Scientist: Which surface of the thiamine biosynthesis protein ThiS does this antibody Fv cover?

The target is: MELIINHTRKTFDVLPATLEALLAIELPQKRKGIAVALNNRIIPQHSWAETFLSDKDSVLIITATQGG

The starting design is: VH: EVQLVQSGAEVKKPGSSVKVSCKASGGTYRLYLDSWVRQAPGQGLEWMGVILPIAGIANYAQKFQGRVTITADESTSTAYMELSSLRSEDTAVYYCARTAYGKNGPYKLRYWGQGTLVTVSS VL: NFMLTQPHSVSESPGKTVTISCTRSSGNIGSSPVQWYQQRPGSAPTTVIYDDDKRPSGVPDRFSGSIDSSSNSASLTISGLKTEDEADYYCQSADNSNNEGVFGGGTKLTVL

In silico complex, binder last:
């Protein structure tokens, strides 16, 4: 099973169930300054735990540098 | 602080389109969301949509899907909202608003523009 | 999806405390953060509360926000009322699908 993360295919034996679970794998220490889109929909942080992933989903993960 | 300055008031005929600009100044942050909210005379606030400029991804309220287009030019720190097929009930003040970091999504509206009155009359 | 219901108007005397309610019609009020906006006549809205109970820089601490799960509502509380607090106040939450913000109908606060 696979996801497209930041335009790159990534294969998983078992897909992470949710965006929250995916972000725990991809950004294990990062808690702030993250924007996420799933299949061209912007997904806010409070929805990550309830946003389920399917095979071949397109996920865009954007991290911020610190700023004003 | 971030300041949002919008383009001036417009008078439009039914069936035409309007494009409102929102230029940001201040702040050095590149990860943000710009939202559009309107308010008809004597009415409450109505959410229209949002853009994530760094990715060029826009999401729209269902009511406006197909009539609204939200774009951004990150190089000039300017967002745009275009509303087509205008009707008299589209007469409203149109606001842009900005949310930092994309946290809590497009509805956490921290900085507001001054508003742009769009009047649709025959 | 859901509606946010606010009282149409509230009034109170200077120096007193007022609470403005924001009741969610379906689903849980706690499932999405609640913001509060102040709009003075002829002016753009400004944010007075975000993330249920947090104040932006420059907002006086006499503005506070809370969530009550048992009544499925959010509240904005303004203590030590001043005449400049006379404004319209809007609560806002979001659809969990992240497609739309949802505003309450607004509350006109009169300071008598």
């Amino acid at each position: 099973m696979e996801l497209i993360i930041n335009h790159t295919r990534k294969t998983f034996d078992v897909l992470p169930a949710t965006l929250e679970a995916l972000l725990a794998i991809e950004l294990p220490q990062k808690r702030k300054g993250i924007a996420v889109a799933l299949n061209n929909r912007i997904i806010p942080q409070h929805s990550w735990a309830e946003t389920f992933l399917s095979d071949k989903d397109s996920v865009l993960i954007i991290t911020a540098t610190q700023g004003g | 602080e971030v300041q949002l300055v919008q383009s001036g008031a417009e008078v439009k005929k039914p069936g035409s389109s309007v494009k409102v600009s929102c230029k940001a100044s201040g702040g050095t942050y590149r990860l943000y969301l710009d939202s559009w909210v309107r308010q008809a005379p004597g009415q409450g606030l109505e959410w229209m949509g949002v853009i994530l400029p760094i990715a060029g991804i826009a999401n729209y309220a269902q009511k406006f899907q197909g009539r609204v287009t939200i774009t951004a030019d990150e190089s000039t720190s300017t967002a745009y909202m275009e509303l087509s097929s205008l009707r008299s009930e589209d007469t409203a003040v149109y606001y842009c608003a900005r949310t930092a970091y994309g946290k809590n999504g497009p509805y956490k509206l921290r900085y507001w523009g001054q508003g742009t009155l769009v009047t649709v009359s025959s | 999806n859901f509606m946010l219901t606010q009282p149409h108007s509230v009034s109170e005397s200077p120096g007193k405390t007022v609470t403005i309610s924001c009741t969610r019609s379906s689903g849980n009020i706690g499932s999405s953060p609640v913001q509060w906006y102040q709009q003075r006549p002829g002016s753009a809205p400004t944010t007075v509360i975000y993330d249920d109970d947090k104040r932006p820089s420059g907002v006086p601490d006499r503005f506070s926000g809370s969530i009550d799960s048992s009544s499925n509502s959010a509240s904005l509380t303004i203590s030590g009322l001043k005449t400049e607090d006379e404004a319209d106040y809007y609560c806002q939450s979001a659809d969990n699908s992240n497609n739309e913000g949802v505003f309450g109908g607004g509350t006109k606060l009169t300071v008598l």

Colleague: It covers hydrophobic strand residues, including Ala35 and Ile62, plus loop residues Ile42 and Pro44 and helical His46. Binder residues are marked HC or LC, for heavy or light chain, and numbered sequentially along each. All structures and outcomes here are computed, not measured, so real binding may differ.

Scientist: Take HC Leu52His/LC Ser97Thr. The leucine rests against target Ala35 and Ile42; the serine has no lasting contact. Does binding improve over our reference, the starting design?

Colleague: No, predicted binding declines sharply, with no reliable pose. Histidine may be too polar for that patch.

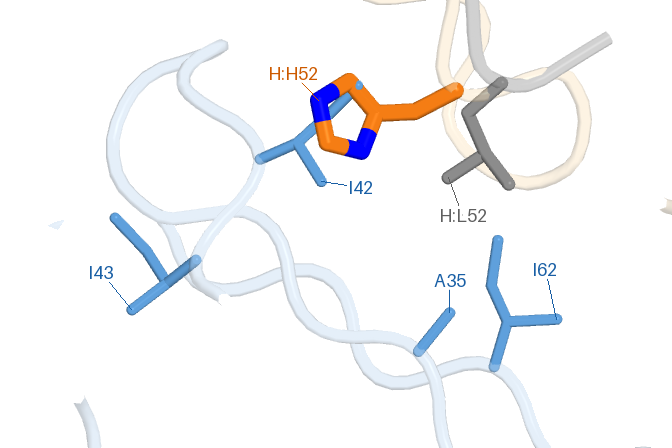
HC Leu52His overlaid on the reference pose near target Ala35 and Ile42, with the old side chain gray, the new orange and target residues blue. The close-ups each come from a single predicted structure, whose polar contacts are dashed; the discussion ignores those that don't recur across predictions.

Scientist: In HC Asn104Gly/LC Ser32Ala, the asparagine grazes target Gln45 and the serine hydrogen-bonds to His46. Where does this trial land?

Colleague: Above the reference in the predictions, so it becomes the new reference. Glycine makes no steady contact, while alanine packs against target His46. That hydrogen bond seems dispensable, though neither mutation can take sole credit.

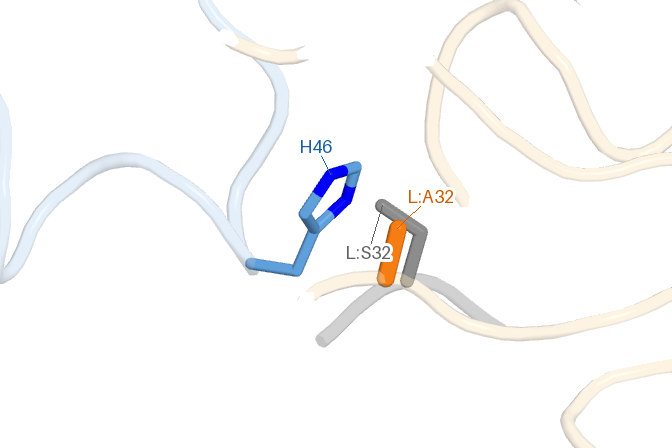
LC Ser32Ala beside target His46.

Scientist: HC Leu52Val/HC Tyr101Met changes that same leucine and a tyrosine lying against target Ile34 and Ala35. True or false: binding weakens.

Colleague: True, it is predicted to be far weaker, without a dependable pose. Shortening one side chain and removing a ring may leave the strand poorly covered.

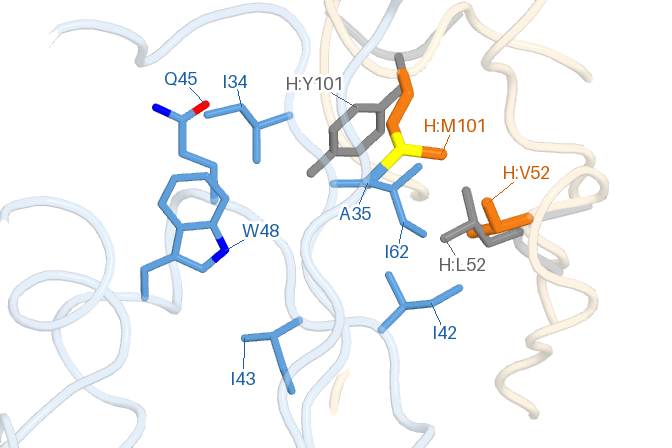
HC Leu52Val/HC Tyr101Met with target Ile34, Ala35 and Ile42.

Scientist: Is HC Ile51Leu/HC Leu52Tyr likely to hurt? The isoleucine brushes target Ile42, which the leucine covers along with Ala35.

Colleague: Yes, the prediction is much worse, and the placement uncertain. Tyrosine may be too bulky there.

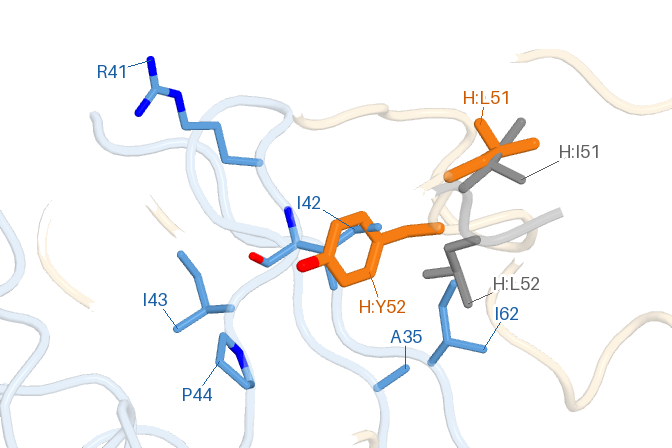
HC Ile51Leu/HC Leu52Tyr overlaid on the reference pose near target Ala35 and Ile42.

Scientist: In LC Pro33Gln/LC Asn99Glu, the proline leans on target His46 and the asparagine skims Arg41 through Pro44. Does binding improve?

Colleague: No, modelled binding declines. Glutamate meets target Pro44 and hydrogen-bonds to Ser47, but LC positions 32 and 33 both stop packing against His46. That loss probably outweighs the gain.

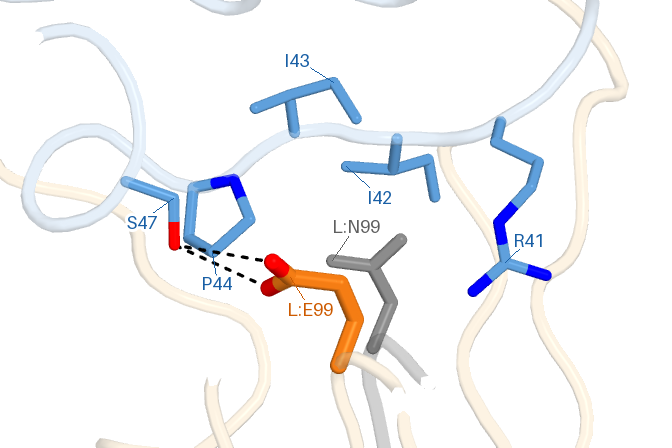
LC Asn99Glu with target Pro44 and Ser47.

Scientist: Where does HC Leu52Gly/LC Ser31Arg land? The leucine covers target Ala35 and Ile42; the serine just reaches His46.

Colleague: Far below the reference, in a different predicted pose. Glycine grazes target Glu26 and arginine finds no steady partner. Removing leucine may cost a hydrophobic anchor.

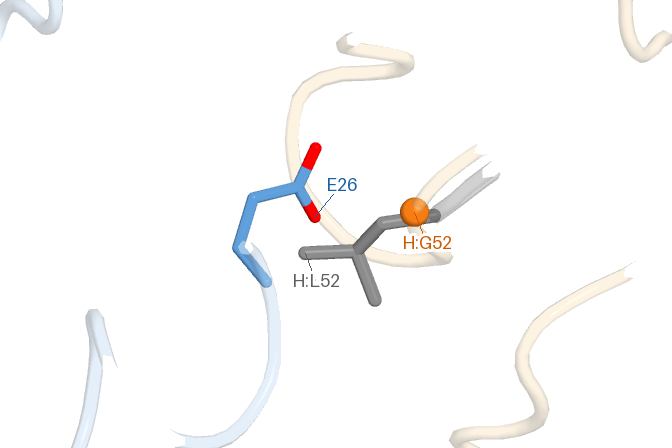
HC Leu52Gly near target Glu26, with the old binder overlaid on the new pose.

Scientist: HC Ile51 brushes target Ile42, and HC Ile57 lies along Asn40, Arg41 and Ile42. True or false: HC Ile51Phe/HC Ile57Val weakens binding.

Colleague: True, the computed loss is large, with no trustworthy pose. The bulky phenylalanine might distort CDR-H2, though this pair doesn't isolate it.

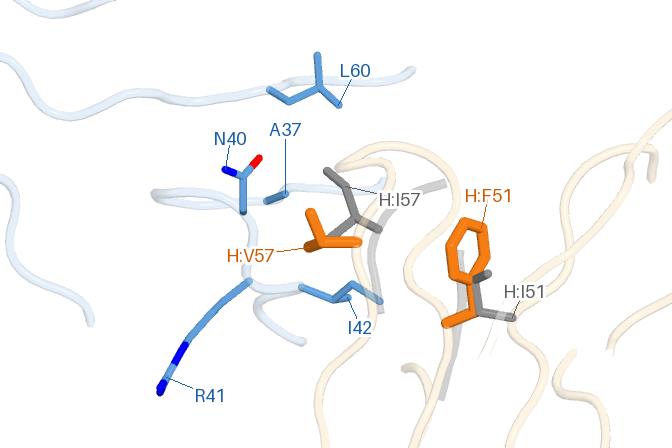
HC Ile51Phe/HC Ile57Val overlaid on the reference pose near target Asn40, Arg41 and Ile42.

Scientist: Would HC Gly104Asn/HC Gly105Asn hurt? The first glycine has no steady partner; the second skims target Pro44.

Colleague: No, it is predicted to help, and becomes the reference. HC Asn104 hydrogen-bonds to target Ile34's backbone and packs against Ile34 and Ala35. HC Asn105 meets target Pro44 and hydrogen-bonds to His46. The amides plausibly reach polar groups that glycine cannot.

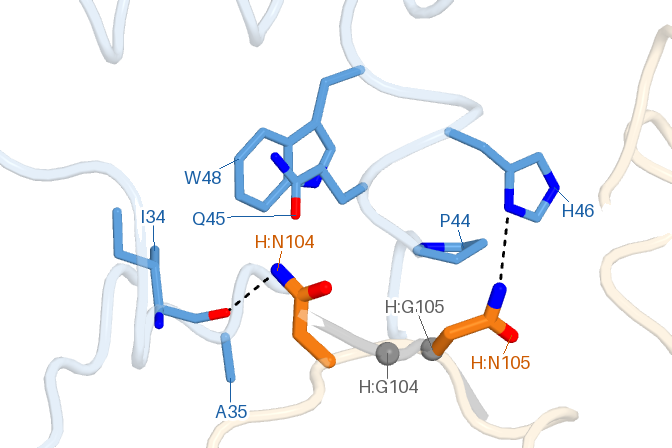
HC Gly104Asn/HC Gly105Asn near target Ile34, Pro44 and His46, with the old binder overlaid on the new pose.

Scientist: In HC Tyr29Met/HC Ile57Gln, the tyrosine contacts target Ala64 and the isoleucine Asn40. Is binding better?

Colleague: No, predicted binding falls steeply, and no pose is convincing. Flexible replacements may hold these loops less firmly.

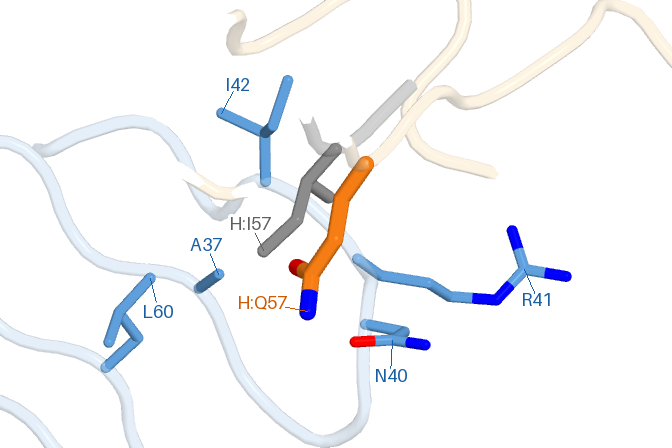
HC Ile57Gln overlaid on the reference pose near target Asn40 and Ile42.

Scientist: Where does HC Val50Glu/HC Ala58Asp fall? Both original residues lightly touch target Ile42, and the alanine also Asn40.

Colleague: Far below the reference, with no reliable predicted pose. Burying acidic groups near hydrophobic Ile42 is probably costly.

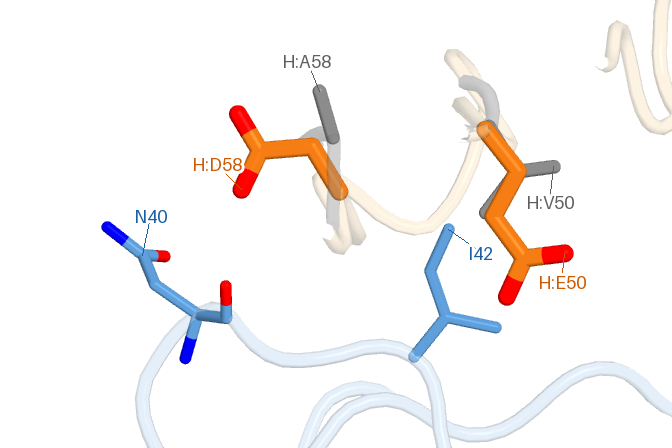
HC Val50Glu/HC Ala58Asp overlaid on the reference pose near target Asn40 and Ile42.

Scientist: HC Leu52Ile/LC Asn99Gln alters the leucine on target Ala35 and Ile42, and the asparagine skimming Arg41 through Pro44. True or false: binding weakens.

Colleague: True, by a wide predicted margin. Isoleucine contacts target Ile42 and Ile62 but leaves Ala35, while HC Leu33 and HC Ile54 lose their packing. Glutamine meets target Pro44, and LC Asn98 gains a backbone hydrogen bond to Arg41. Shape, beyond hydrophobicity, seems to matter at HC position 52.

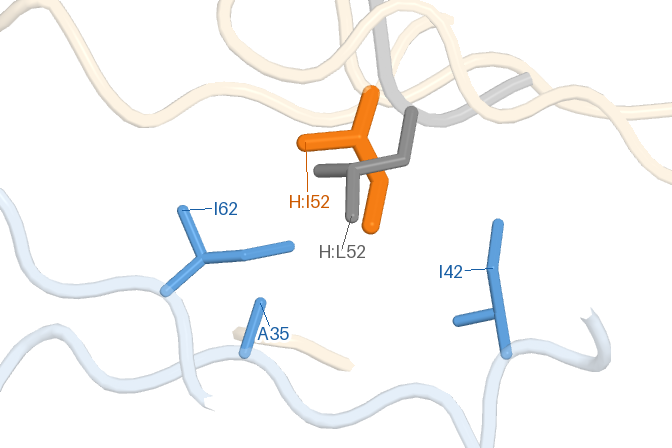
HC Leu52Ile with target Ala35, Ile42 and Ile62.

Scientist: Is LC Ala32Ser/LC Ala94Val likely to hurt? The first alanine packs against target His46; the second grazes it.

Colleague: Yes, it is expected to hurt. Valine now presses on target His46, serine only brushes it, and HC Tyr107 shifts from His46 to Pro44. LC Asn98 gains a backbone hydrogen bond to target Arg41. Valine may crowd its neighbours.

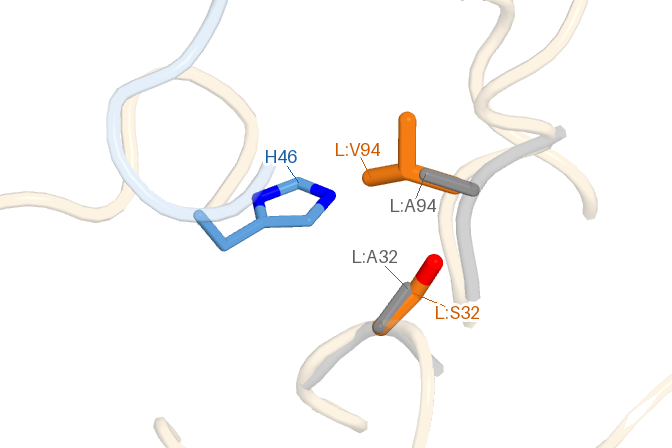
LC Ala32Ser/LC Ala94Val around target His46.

Scientist: In HC Arg30Pro/HC Tyr107Val, the arginine has no lasting contact and the tyrosine rests on target His46. Does binding improve?

Colleague: No, modelled binding drops greatly, leaving the pose uncertain. Proline could bend CDR-H1, or valine could underfill the ring's space.

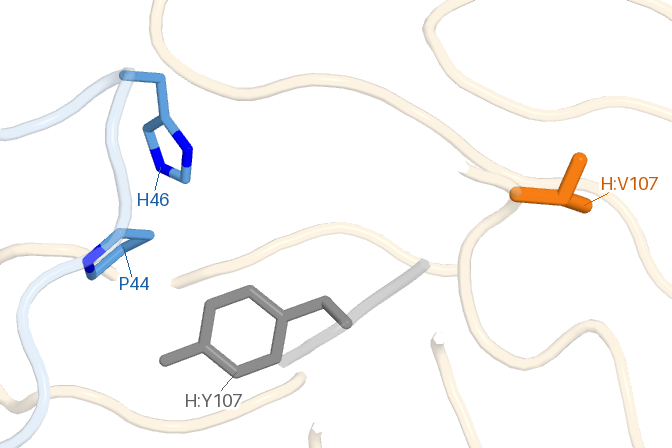
HC Tyr107Val overlaid on the reference pose near target Pro44 and His46.

Scientist: Where does HC Leu33Tyr/HC Lys103Asp land? The leucine contacts target Ile42; the lysine has no steady partner.

Colleague: It is predicted to rank higher, and becomes the reference. Tyrosine keeps the Ile42 contact, and aspartate stays unengaged. HC Gly102 gains a hydrogen bond to target Gly33's backbone, and HC Asn104 to those of Arg31 and Gly33. HC Leu52 leaves target Ile42, while HC Asn105 loses its bond to His46 and HC Tyr107 its packing there. CDR-H3 may settle better, through either mutation.

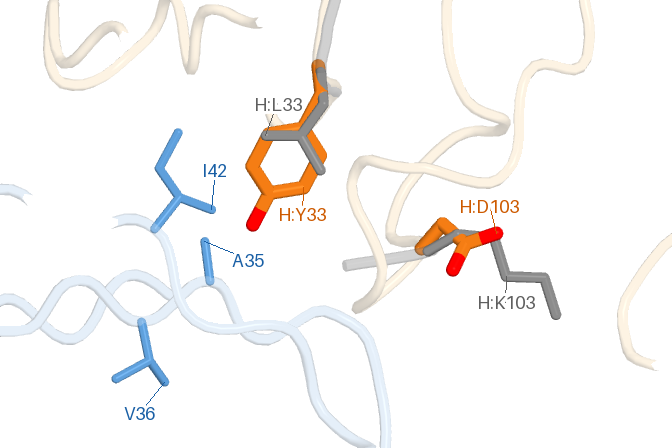
HC Leu33Tyr/HC Lys103Asp with target Ala35, Val36 and Ile42.

Scientist: HC Ile57 touches target Asn40 and Ile42, and LC Ala32 touches His46. True or false: HC Ile57Val/LC Ala32Ser weakens binding.

Colleague: False; predicted binding barely shifts, so the reference stays. Valine covers target Ala37 and Asn40 through Ile42, and serine hydrogen-bonds to His46. HC Leu52 regains target Ile42, but HC Asn59 loses its bond to Asn40. These changes may cancel.

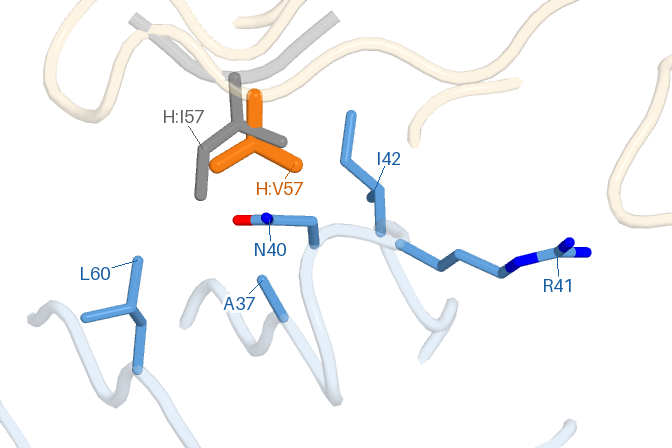
HC Ile57Val with target Ala37, Asn40, Arg41 and Ile42.

Scientist: Would HC Leu52Asp/HC Gly102Arg hurt? The leucine sits on target Ala35; the glycine bonds backbone to backbone with Gly33.

Colleague: Yes, severely in the prediction, with no dependable pose. Aspartate probably suits the nonpolar patch badly, and arginine may obstruct the backbone's close approach.

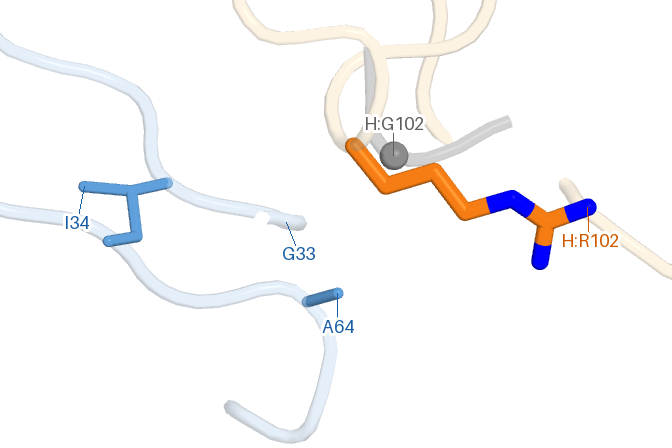
HC Gly102Arg overlaid on the reference pose near target Gly33, Ile34 and Ala64.

Scientist: In HC Leu31Asn/HC Tyr33Val, the leucine covers target Gly33, Ile34 and Ala64, and the tyrosine Ile42. Is binding improved?

Colleague: No, computed binding is far worse. Asparagine hydrogen-bonds to the backbones of target Gly33 and Ile62, but valine loses contact. Despite some new packing elsewhere, HC Asn104 loses bonds to the backbones of target Arg31, Gly33 and Gln45. The larger CDR-H1 side chains may help position CDR-H3.

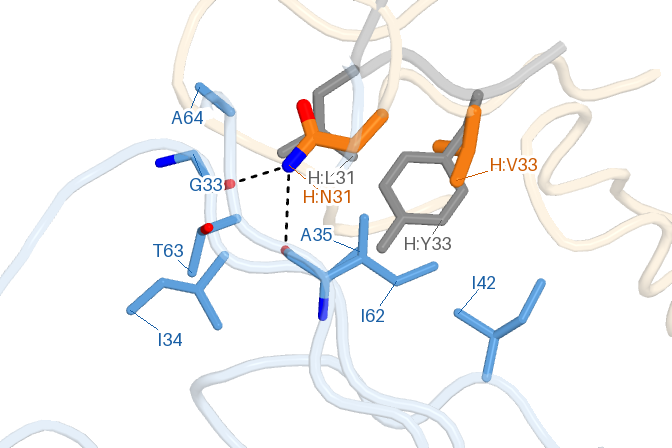
HC Leu31Asn/HC Tyr33Val with target Gly33, Ile42 and Ile62.

Scientist: Where does HC Arg30Asn/LC Asp52Asn land? Neither original residue steadily touches the target.

Colleague: On par in the predictions, so the reference stands. HC Asn30 packs against and hydrogen-bonds to target Thr65, HC Leu31 gains Ala35, and LC Asn52 stays unengaged. The contacts don't explain the lack of improvement.

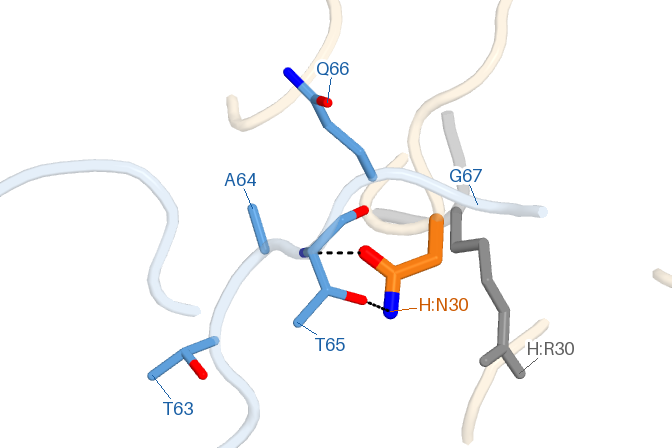
HC Arg30Asn with target Ala64, Thr65 and Gln66.

Scientist: Which design is best overall?

Colleague: The one carrying HC Leu33Tyr/HC Lys103Asp/HC Gly105Asn/LC Ser32Ala, predicted to be far better than the start, with a confidently modelled interface.

Its sequence is: VH: EVQLVQSGAEVKKPGSSVKVSCKASGGTYRLYYDSWVRQAPGQGLEWMGVILPIAGIANYAQKFQGRVTITADESTSTAYMELSSLRSEDTAVYYCARTAYGDNNPYKLRYWGQGTLVTVSS VL: NFMLTQPHSVSESPGKTVTISCTRSSGNIGSAPVQWYQQRPGSAPTTVIYDDDKRPSGVPDRFSGSIDSSSNSASLTISGLKTEDEADYYCQSADNSNNEGVFGGGTKLTVL

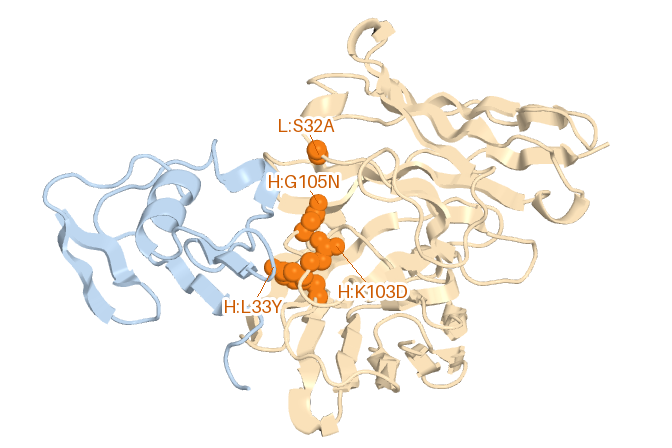
The final complex, with the target pale blue, the binder pale orange and side chains differing from the start as orange spheres.

Scientist: What does this target want from a binder?

Colleague: The predictions favor hydrophobic cover over its strands and Ile42, from HC Leu31, HC Tyr33, HC Leu52, HC Ile54 and isoleucine or valine at HC position 57. They favor hydrogen bonds to its exposed backbone from HC Asn59, HC Gly102 and HC Asn104. HC Pro106 and HC Tyr107 cover target Pro44, while His46 suits LC Pro33 beside a small residue at LC position 32.

They disfavor acidic groups near the hydrophobic patch, extra bulk at HC position 51 and disturbed light-chain packing around target His46. Above all, they favor keeping HC Leu52: every variant replacing it fares far worse, although each also carries a second mutation.